The target was a NarL/FixJ family DNA-binding response regulator with REC and HTH domains: MDINNSEENAVNLNNKVVTHKKILIVDDHRFIIEGYKNAITRYLPDEFKFDISQGQDCESGYRLITEPNATPFDIAFLDISMPAYEEENIFSGEDLAKLIAQYMPNCKIILLTMFTELLKIKTIIKTINPAGLVIKNDLTFDELIFAFDKVINSKNYYSESVLKMLAQSEADKIEIDQFDKLILFHLSKGTALSDMTKYIPISISAIKQRKVNLKELLNISQESDSELVREAKNKGLLF

The starting design was a 73-residue minibinder: MTEAERVLQEQLTIFRAFLNLFEQQYARGYITKALGEEELREMLDSAMRTMAPKFREKIRQRYEATLAAVRNA

Here is the predicted structure of the unmutated complex.
Amino acid sequence: MDINNSEENAVNLNNKVVTHKKILIVDDHRFIIEGYKNAITRYLPDEFKFDISQGQDCESGYRLITEPNATPFDIAFLDISMPAYEEENIFSGEDLAKLIAQYMPNCKIILLTMFTELLKIKTIIKTINPAGLVIKNDLTFDELIFAFDKVINSKNYYSESVLKMLAQSEADKIEIDQFDKLILFHLSKGTALSDMTKYIPISISAIKQRKVNLKELLNISQESDSELVREAKNKGLLF
Amino acid sequence: MTEAERVLQEQLTIFRAFLNLFEQQYARGYITKALGEEELREMLDSAMRTMAPKFREKIRQRYEATLAAVRNA
């Protein structure tokens, strides 16, 4: 243990290089912003100094991002649902994220959302690819600290509920070819098996085999074509 | 979902987020119960300004439950 915690050690510590980071926070709820600031300002204070800018809506966020001669933000916390800035077509935190990608391409984006729908979450990931994606419904202060720690260290952080949702979606994914799709379609229309060869350019024996394979793929234990059609609709393979 | 129902769900979520953030900050000594109650009152006032009359009792009930949790932290 270094016992030299005298004035000489304090002078050495006063010459220590500290990393400066610019942080943007845009959320229309004051207590949420204060929670972010409490987590950020206490993060490794001997190694970092944070310059925090805050906005309360899409307009204030827009102005902070587009301010002339401003140095870029390093990390941005953006709530998705906020009062719009219609004049500049900024309707959400998603639009602010796109603006950041244009003006400040090295800025790491952490999006916070109340959306829990799989399709919305997939769209956000596809279009924004944020460094962080956090569900506000289950956000705790400890999760906020952990998310910040991951992102400042150039890692991604997605809420556990988001990760479970994405993992379940991939496990449920079933891929079938065009012939299998046509078979399911004609089954749903009540087309007799012998008549399917008029529409599907494969033999009746190939159609039969493919039907058996589809039942196995969808875990259908019954020999019912109607159950096959019902399960295919449930899996999004047939509409 | 109607616009009024969407506004309601959004506010209910914010009250939940408040409590989730408050509890661990309080445990760490970063916030007091008095400050938490002040913020919570401001959240109620703000929510009531935009809340459809038919949903105001539901928001008040969520506020009271959240206030009790703050006081019992």

The site on the target combined helical residues, including R30, F31, N38, F141 and D142, with loop residues H29, M114 and K136 through T140. The binder met it with its first helix, the following loop and part of its second helix. All structures and binding effects here were computed, not measured. Each step tested swaps against the best design so far, the incumbent.

## Step 1

We began by swapping T to H at position 13 and Y to E at position 30. The threonine had rested against target M114 and N137, the tyrosine against target R42 and F141. The predicted verdict on binding was much worse. The variant could not be placed reliably, and neither swap could be blamed separately.

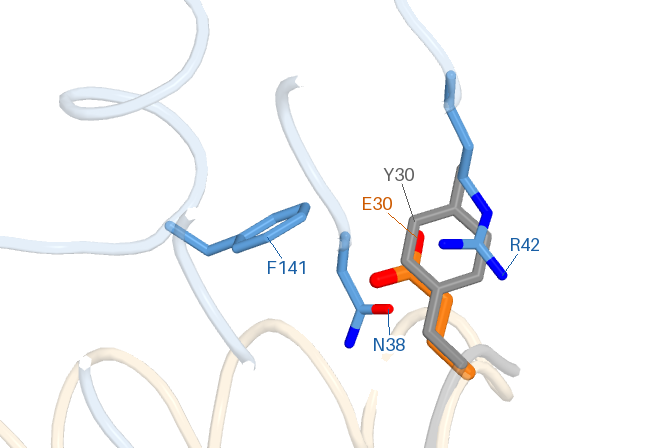
Y (gray) to E (orange) at position 30, overlaid on the earlier pose, with target N38, R42 and F141 in blue. The close-ups each come from a single predicted structure, whose polar contacts are dashed; the text goes by what most predictions agree on, which may be fewer bonds.

## Step 2

Next came Q to M at position 25, where glutamine had hydrogen-bonded to target N38 and touched F141. This went down as likely far looser than the incumbent. No dependable pose emerged, though losing the amide's hydrogen bond was a plausible cost.

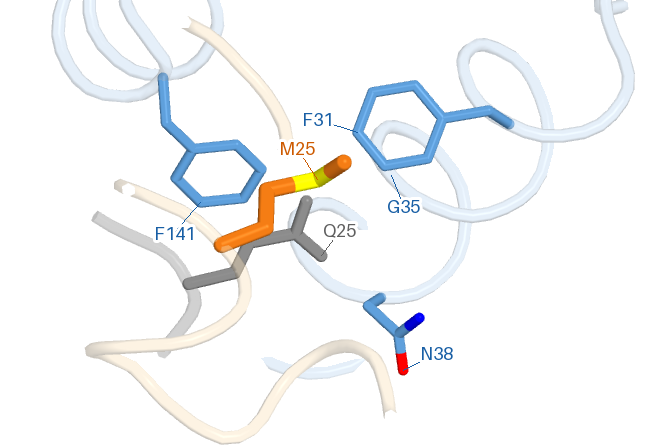
Q to M at position 25, beside target F31, G35, N38 and F141.

## Step 3

This step paired I to F at position 14 with R to V at position 28. The isoleucine had touched target H29, while the arginine had met target F141 and formed a salt bridge with D142. With both included, the binder was expected to fall far behind the incumbent. Its placement was uncertain; ring bulk or the missing charge might have been responsible.

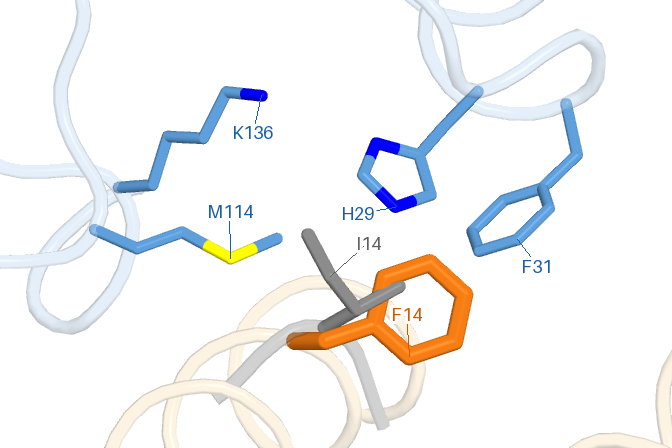
I to F at position 14, near target H29, F31 and M114.

## Step 4

Two neighbors changed, L to Y at position 21 and F to L at position 22. The original leucine had nestled among target F31, I32, L139, T140 and F141, whereas the phenylalanine had no consistent target partner. Modelled binding worsened sharply. There was no trustworthy pose, but tyrosine may have been too large for such an enclosed position.

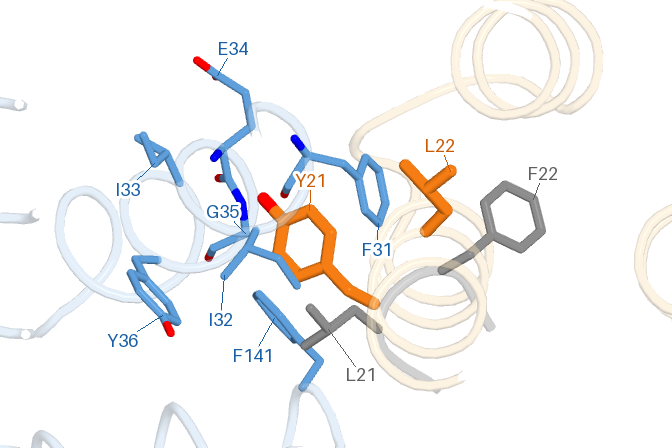
L to Y at position 21 and F to L at position 22, overlaid on the earlier pose near target F31, I32 and F141.

## Step 5

Then came Q to W at position 24. Glutamine had hydrogen-bonded to the backbone of target F141 and D142, and to the D142 side chain. The prediction read far looser than the incumbent. Tryptophan lay against target N38, A39 and F141 without those bonds, and binder Q25 and R28 lost their packing on F141. New hydrogen bonds from binder N20 and Y30 apparently could not replace the amide's anchoring.

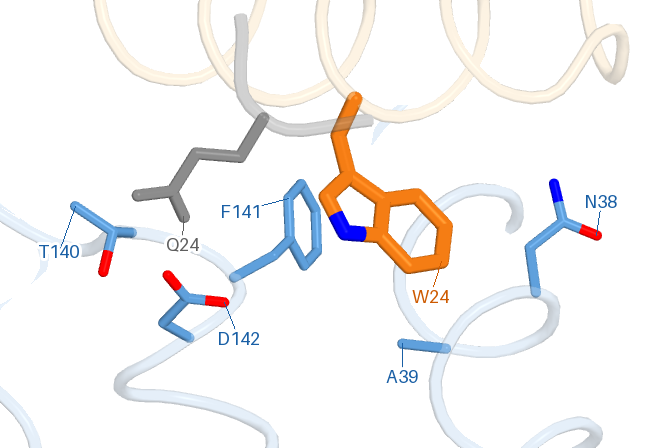
Q to W at position 24, with target N38, A39, F141 and D142.

## Step 6

Still on the starting design, the swap was I to L at position 14, where isoleucine had touched target H29. With leucine included, the binder was predicted to outbind the incumbent, and it took over. Leucine kept H29 and also reached target F31 and M114, while binder A17 gained contact with F31. The two side chains are isomers, so branching farther from the backbone probably fitted this patch better.

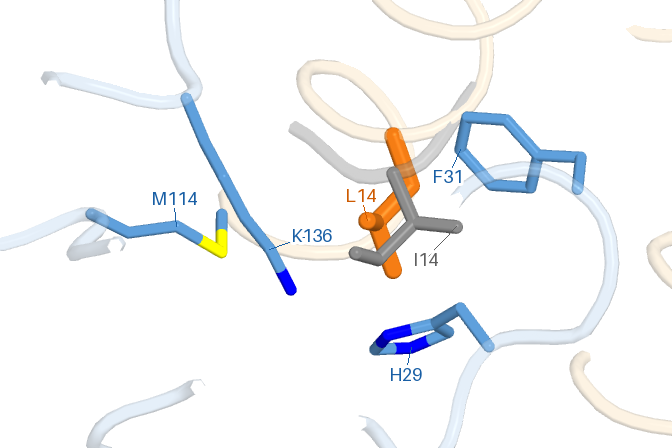
I to L at position 14, among target H29, F31 and M114.

## Step 7

On the second helix, E to L at position 39 replaced a glutamate that had touched target R30 and F31 and formed a salt bridge with that arginine. The computed verdict was improved binding, and the swap was carried forward. Leucine contacted target R30, F31 and E34, and the backbone of binder Y30 gained a hydrogen bond to target N38. Nonpolar packing, with one less negative charge near E34, perhaps outweighed the salt bridge.

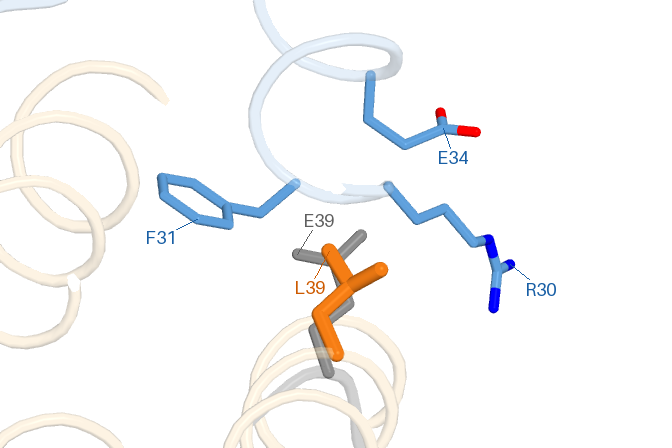
E to L at position 39, facing target R30, F31 and E34.

## Step 8

Here R to F at position 28 accompanied L to K at position 39. The arginine had engaged target F141 and D142, the leucine target R30, F31 and E34. The pair registered as likely far looser than the incumbent. No clear pose resulted. Phenylalanine could not keep the salt bridge to D142, and target R30 might have repelled lysine.

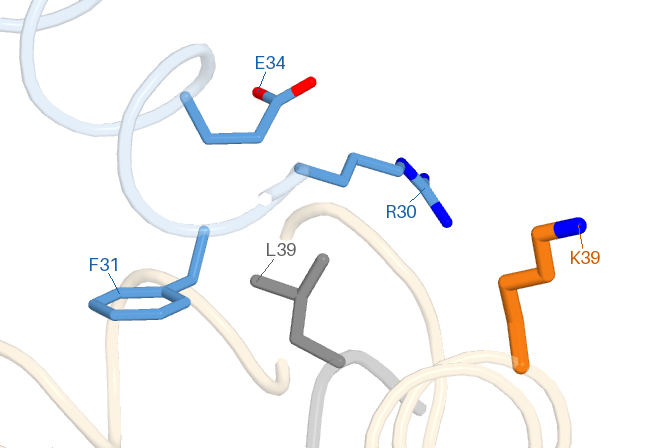
L to K at position 39, overlaid on the earlier pose beside target R30, F31 and E34.

## Step 9

The next swap, L to A at position 14, changed the residue spanning target H29, F31 and M114. As long as it carried alanine, the binder was expected to underperform the incumbent badly. Alanine only grazed H29 and F31, and binder Q24, Y30 and L39 also lost contacts. A methyl group seemed too short to fill the patch.

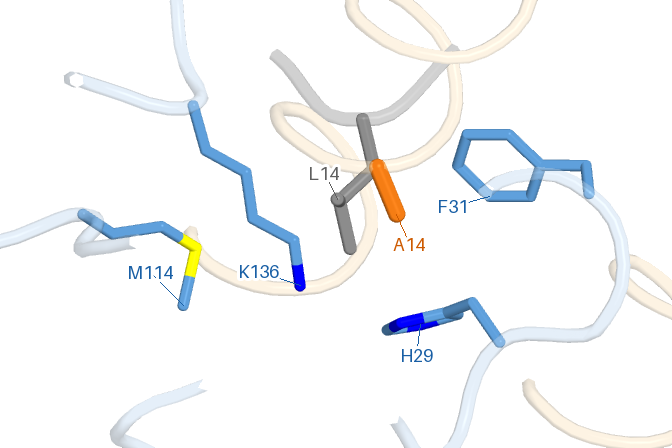
L to A at position 14, with target H29, F31 and M114.

## Step 10

This step combined F to V at position 18 with L to Y at position 39. Both old residues had touched target F31, and the leucine also R30 and E34. Predicted binding worsened. The replacements kept those partners, but binder L14, A17 and L21 lost target F31 while binder F22 and L40 gained it. The pair may have shifted the packing around that ring unfavorably.

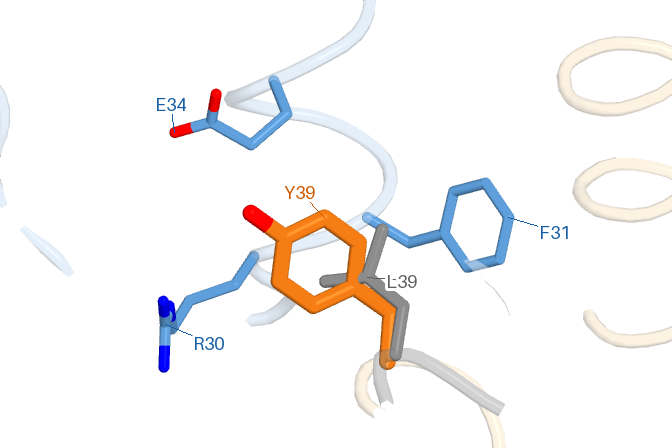
L to Y at position 39, near target R30, F31 and E34.

## Step 11

Next were L to K at position 14 and F to D at position 18. Both old residues had leaned on target F31, the leucine also on H29 and M114. The computed result was far looser binding than the incumbent's. The pose was unresolved, but burying charges against a largely nonpolar surface was probably costly.

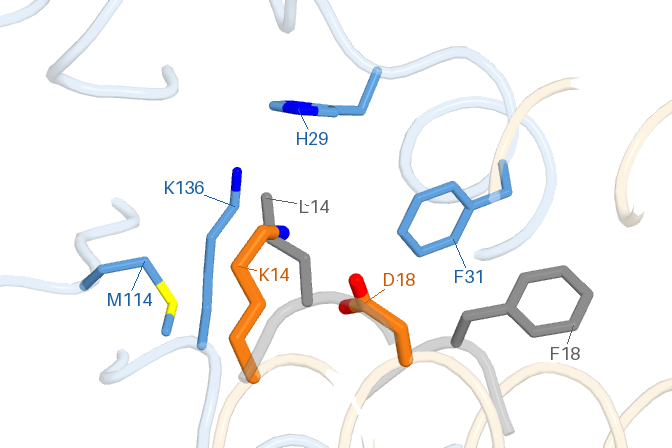
L to K at position 14 and F to D at position 18, beside target H29, F31 and M114.

## Step 12

Then L to H at position 21 joined L to K at position 39. The first leucine had contacted target F31, L139, T140, F141 and L144, the second target R30, F31 and E34. With these included, the binder was predicted to trail the incumbent by a wide margin. It had no convincing placement. Both swaps put polar groups where leucine had packed, and either could have done the damage.

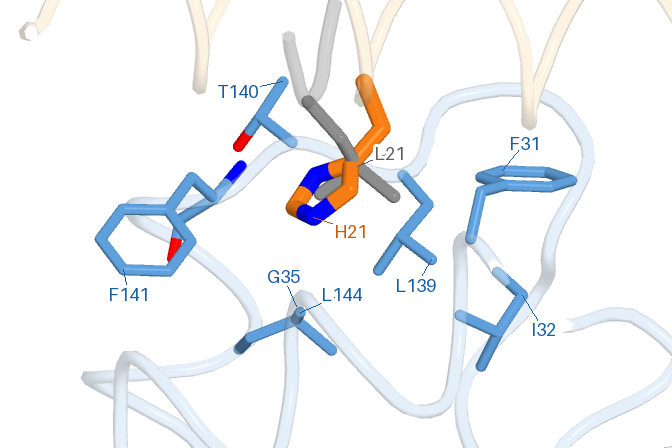
L to H at position 21, overlaid on the earlier pose among target F31, L139, F141 and L144.

## Step 13

The swap Q to M at position 25 returned, now on the binder carrying L14 and L39. Glutamine still had its hydrogen bond to target N38 and its contact with F141. The modelled verdict was worse binding. Methionine lay against target G35, N38 and F141, but both this position and the backbone of binder Y30 lost hydrogen bonds to N38, which apparently preferred a polar partner.

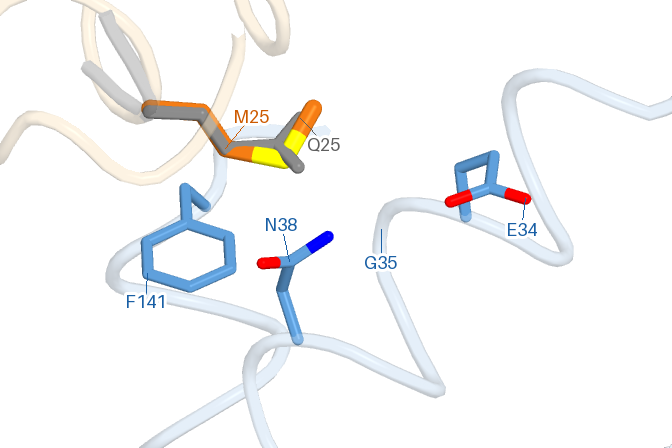
Q to M at position 25, with target E34, G35, N38 and F141.

## Step 14

This step paired A to I at position 17 with M to V at position 43. Both old residues had touched target F31. The variant went down as likely tighter than the incumbent and replaced it. Both new residues kept F31, isoleucine also reached target M114, K136 and N137, and binder R16 gained a hydrogen bond to the N137 backbone. Filling the space beside alanine plausibly helped, though neither swap was tested alone.

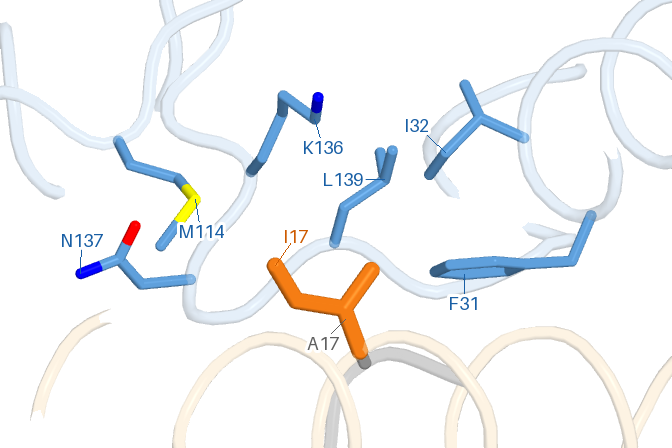
A to I at position 17, among target F31, M114, K136 and N137.

## Step 15

Next came R to N at position 16. Besides bonding to the backbone of target N137, arginine had formed a salt bridge with D138. With asparagine there, the binder was expected to track the incumbent closely, and the incumbent stayed. Asparagine made no lasting target contact, suggesting that the arginine's interactions added little net benefit.

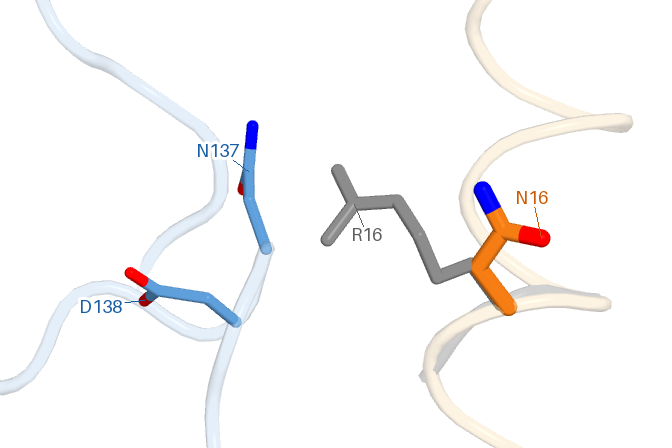
R to N at position 16, near target N137 and D138.

## Step 16

Here I to Y at position 17 came with Y to G at position 30. The isoleucine had touched target F31, M114, K136 and N137, the loop tyrosine target N38, R42 and F141. Predicted binding worsened greatly. Without a reliable pose, crowding at position 17 and a floppier loop stripped of its ring both remained possible causes.

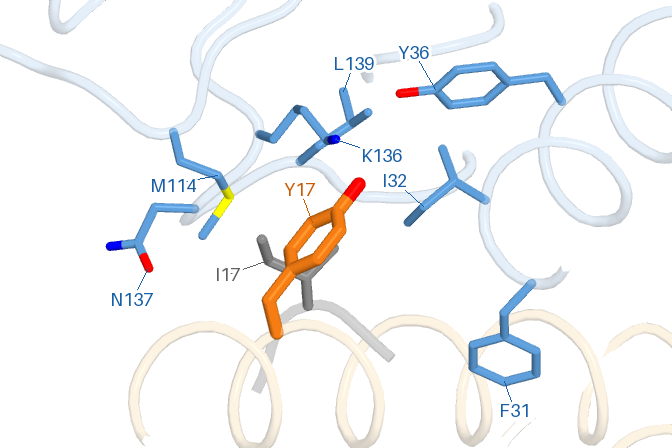
I to Y at position 17, with target F31, M114, K136 and N137.

## Step 17

The swap L to M at position 39 replaced the leucine lying against target R30, F31 and E34. Binding registered as likely on par with the incumbent, so leucine was retained. Methionine kept the same partners, although binder E10 lost contact with target M114. Either nonpolar chain seemed to serve.

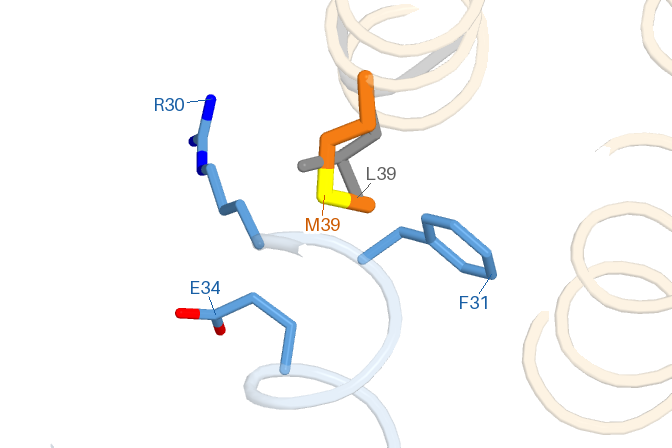
L to M at position 39, facing target R30, F31 and E34.

## Step 18

Then came L to V at position 35, where leucine had only brushed target R30. With valine included, predicted binding stayed close to the incumbent's, and the swap was not kept. Valine had no persistent target contact, so there was probably little to lose here.

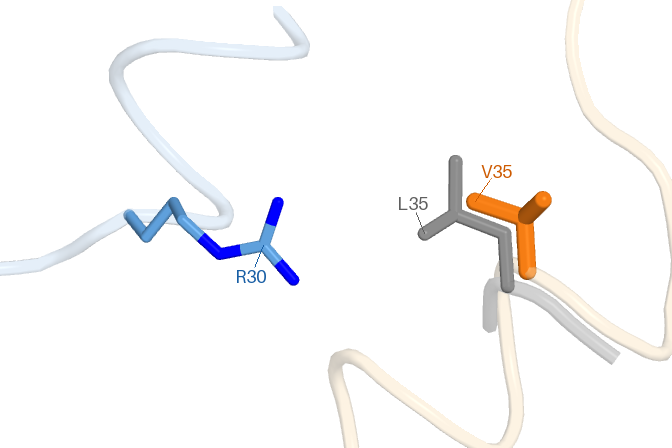
L to V at position 35, beside target R30.

## What the predictions favored

The best design overall was the incumbent from step 14: MTEAERVLQEQLTLFRIFLNLFEQQYARGYITKALGEELLREVLDSAMRTMAPKFREKIRQRYEATLAAVRNA

It carried I to L at position 14, A to I at position 17, E to L at position 39 and M to V at position 43, and its predicted binding ranked far above the start's.

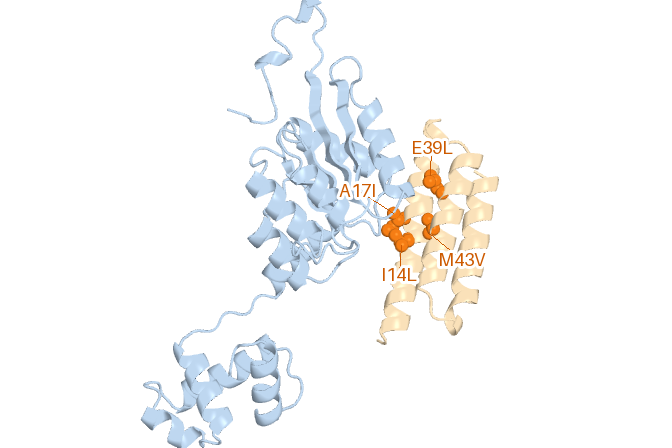
The final complex, with the target pale blue, the binder pale orange and side chains differing from the start as orange spheres.

The predictions favored nonpolar side chains around target F31: leucine at binder position 14, leucine or methionine at 39, and I17 with V43 as a pair. Binder F18 and L21 completed that cluster, though they were only changed alongside other residues. Beside it, the models favored glutamines at binder positions 24 and 25, hydrogen-bonding to target F141 and D142 and to target N38, respectively. Binder R28 and Y30 also looked worth keeping, on the weaker evidence of paired swaps, while positions 16 and 35 tolerated the swaps tried.

The clearest things to avoid were shrinking position 14 and trading either glutamine's hydrogen bonds for hydrophobic bulk. More tentatively, the predictions argued against charged or polar groups within the nonpolar cluster, and against tyrosine at binder positions 17 and 21.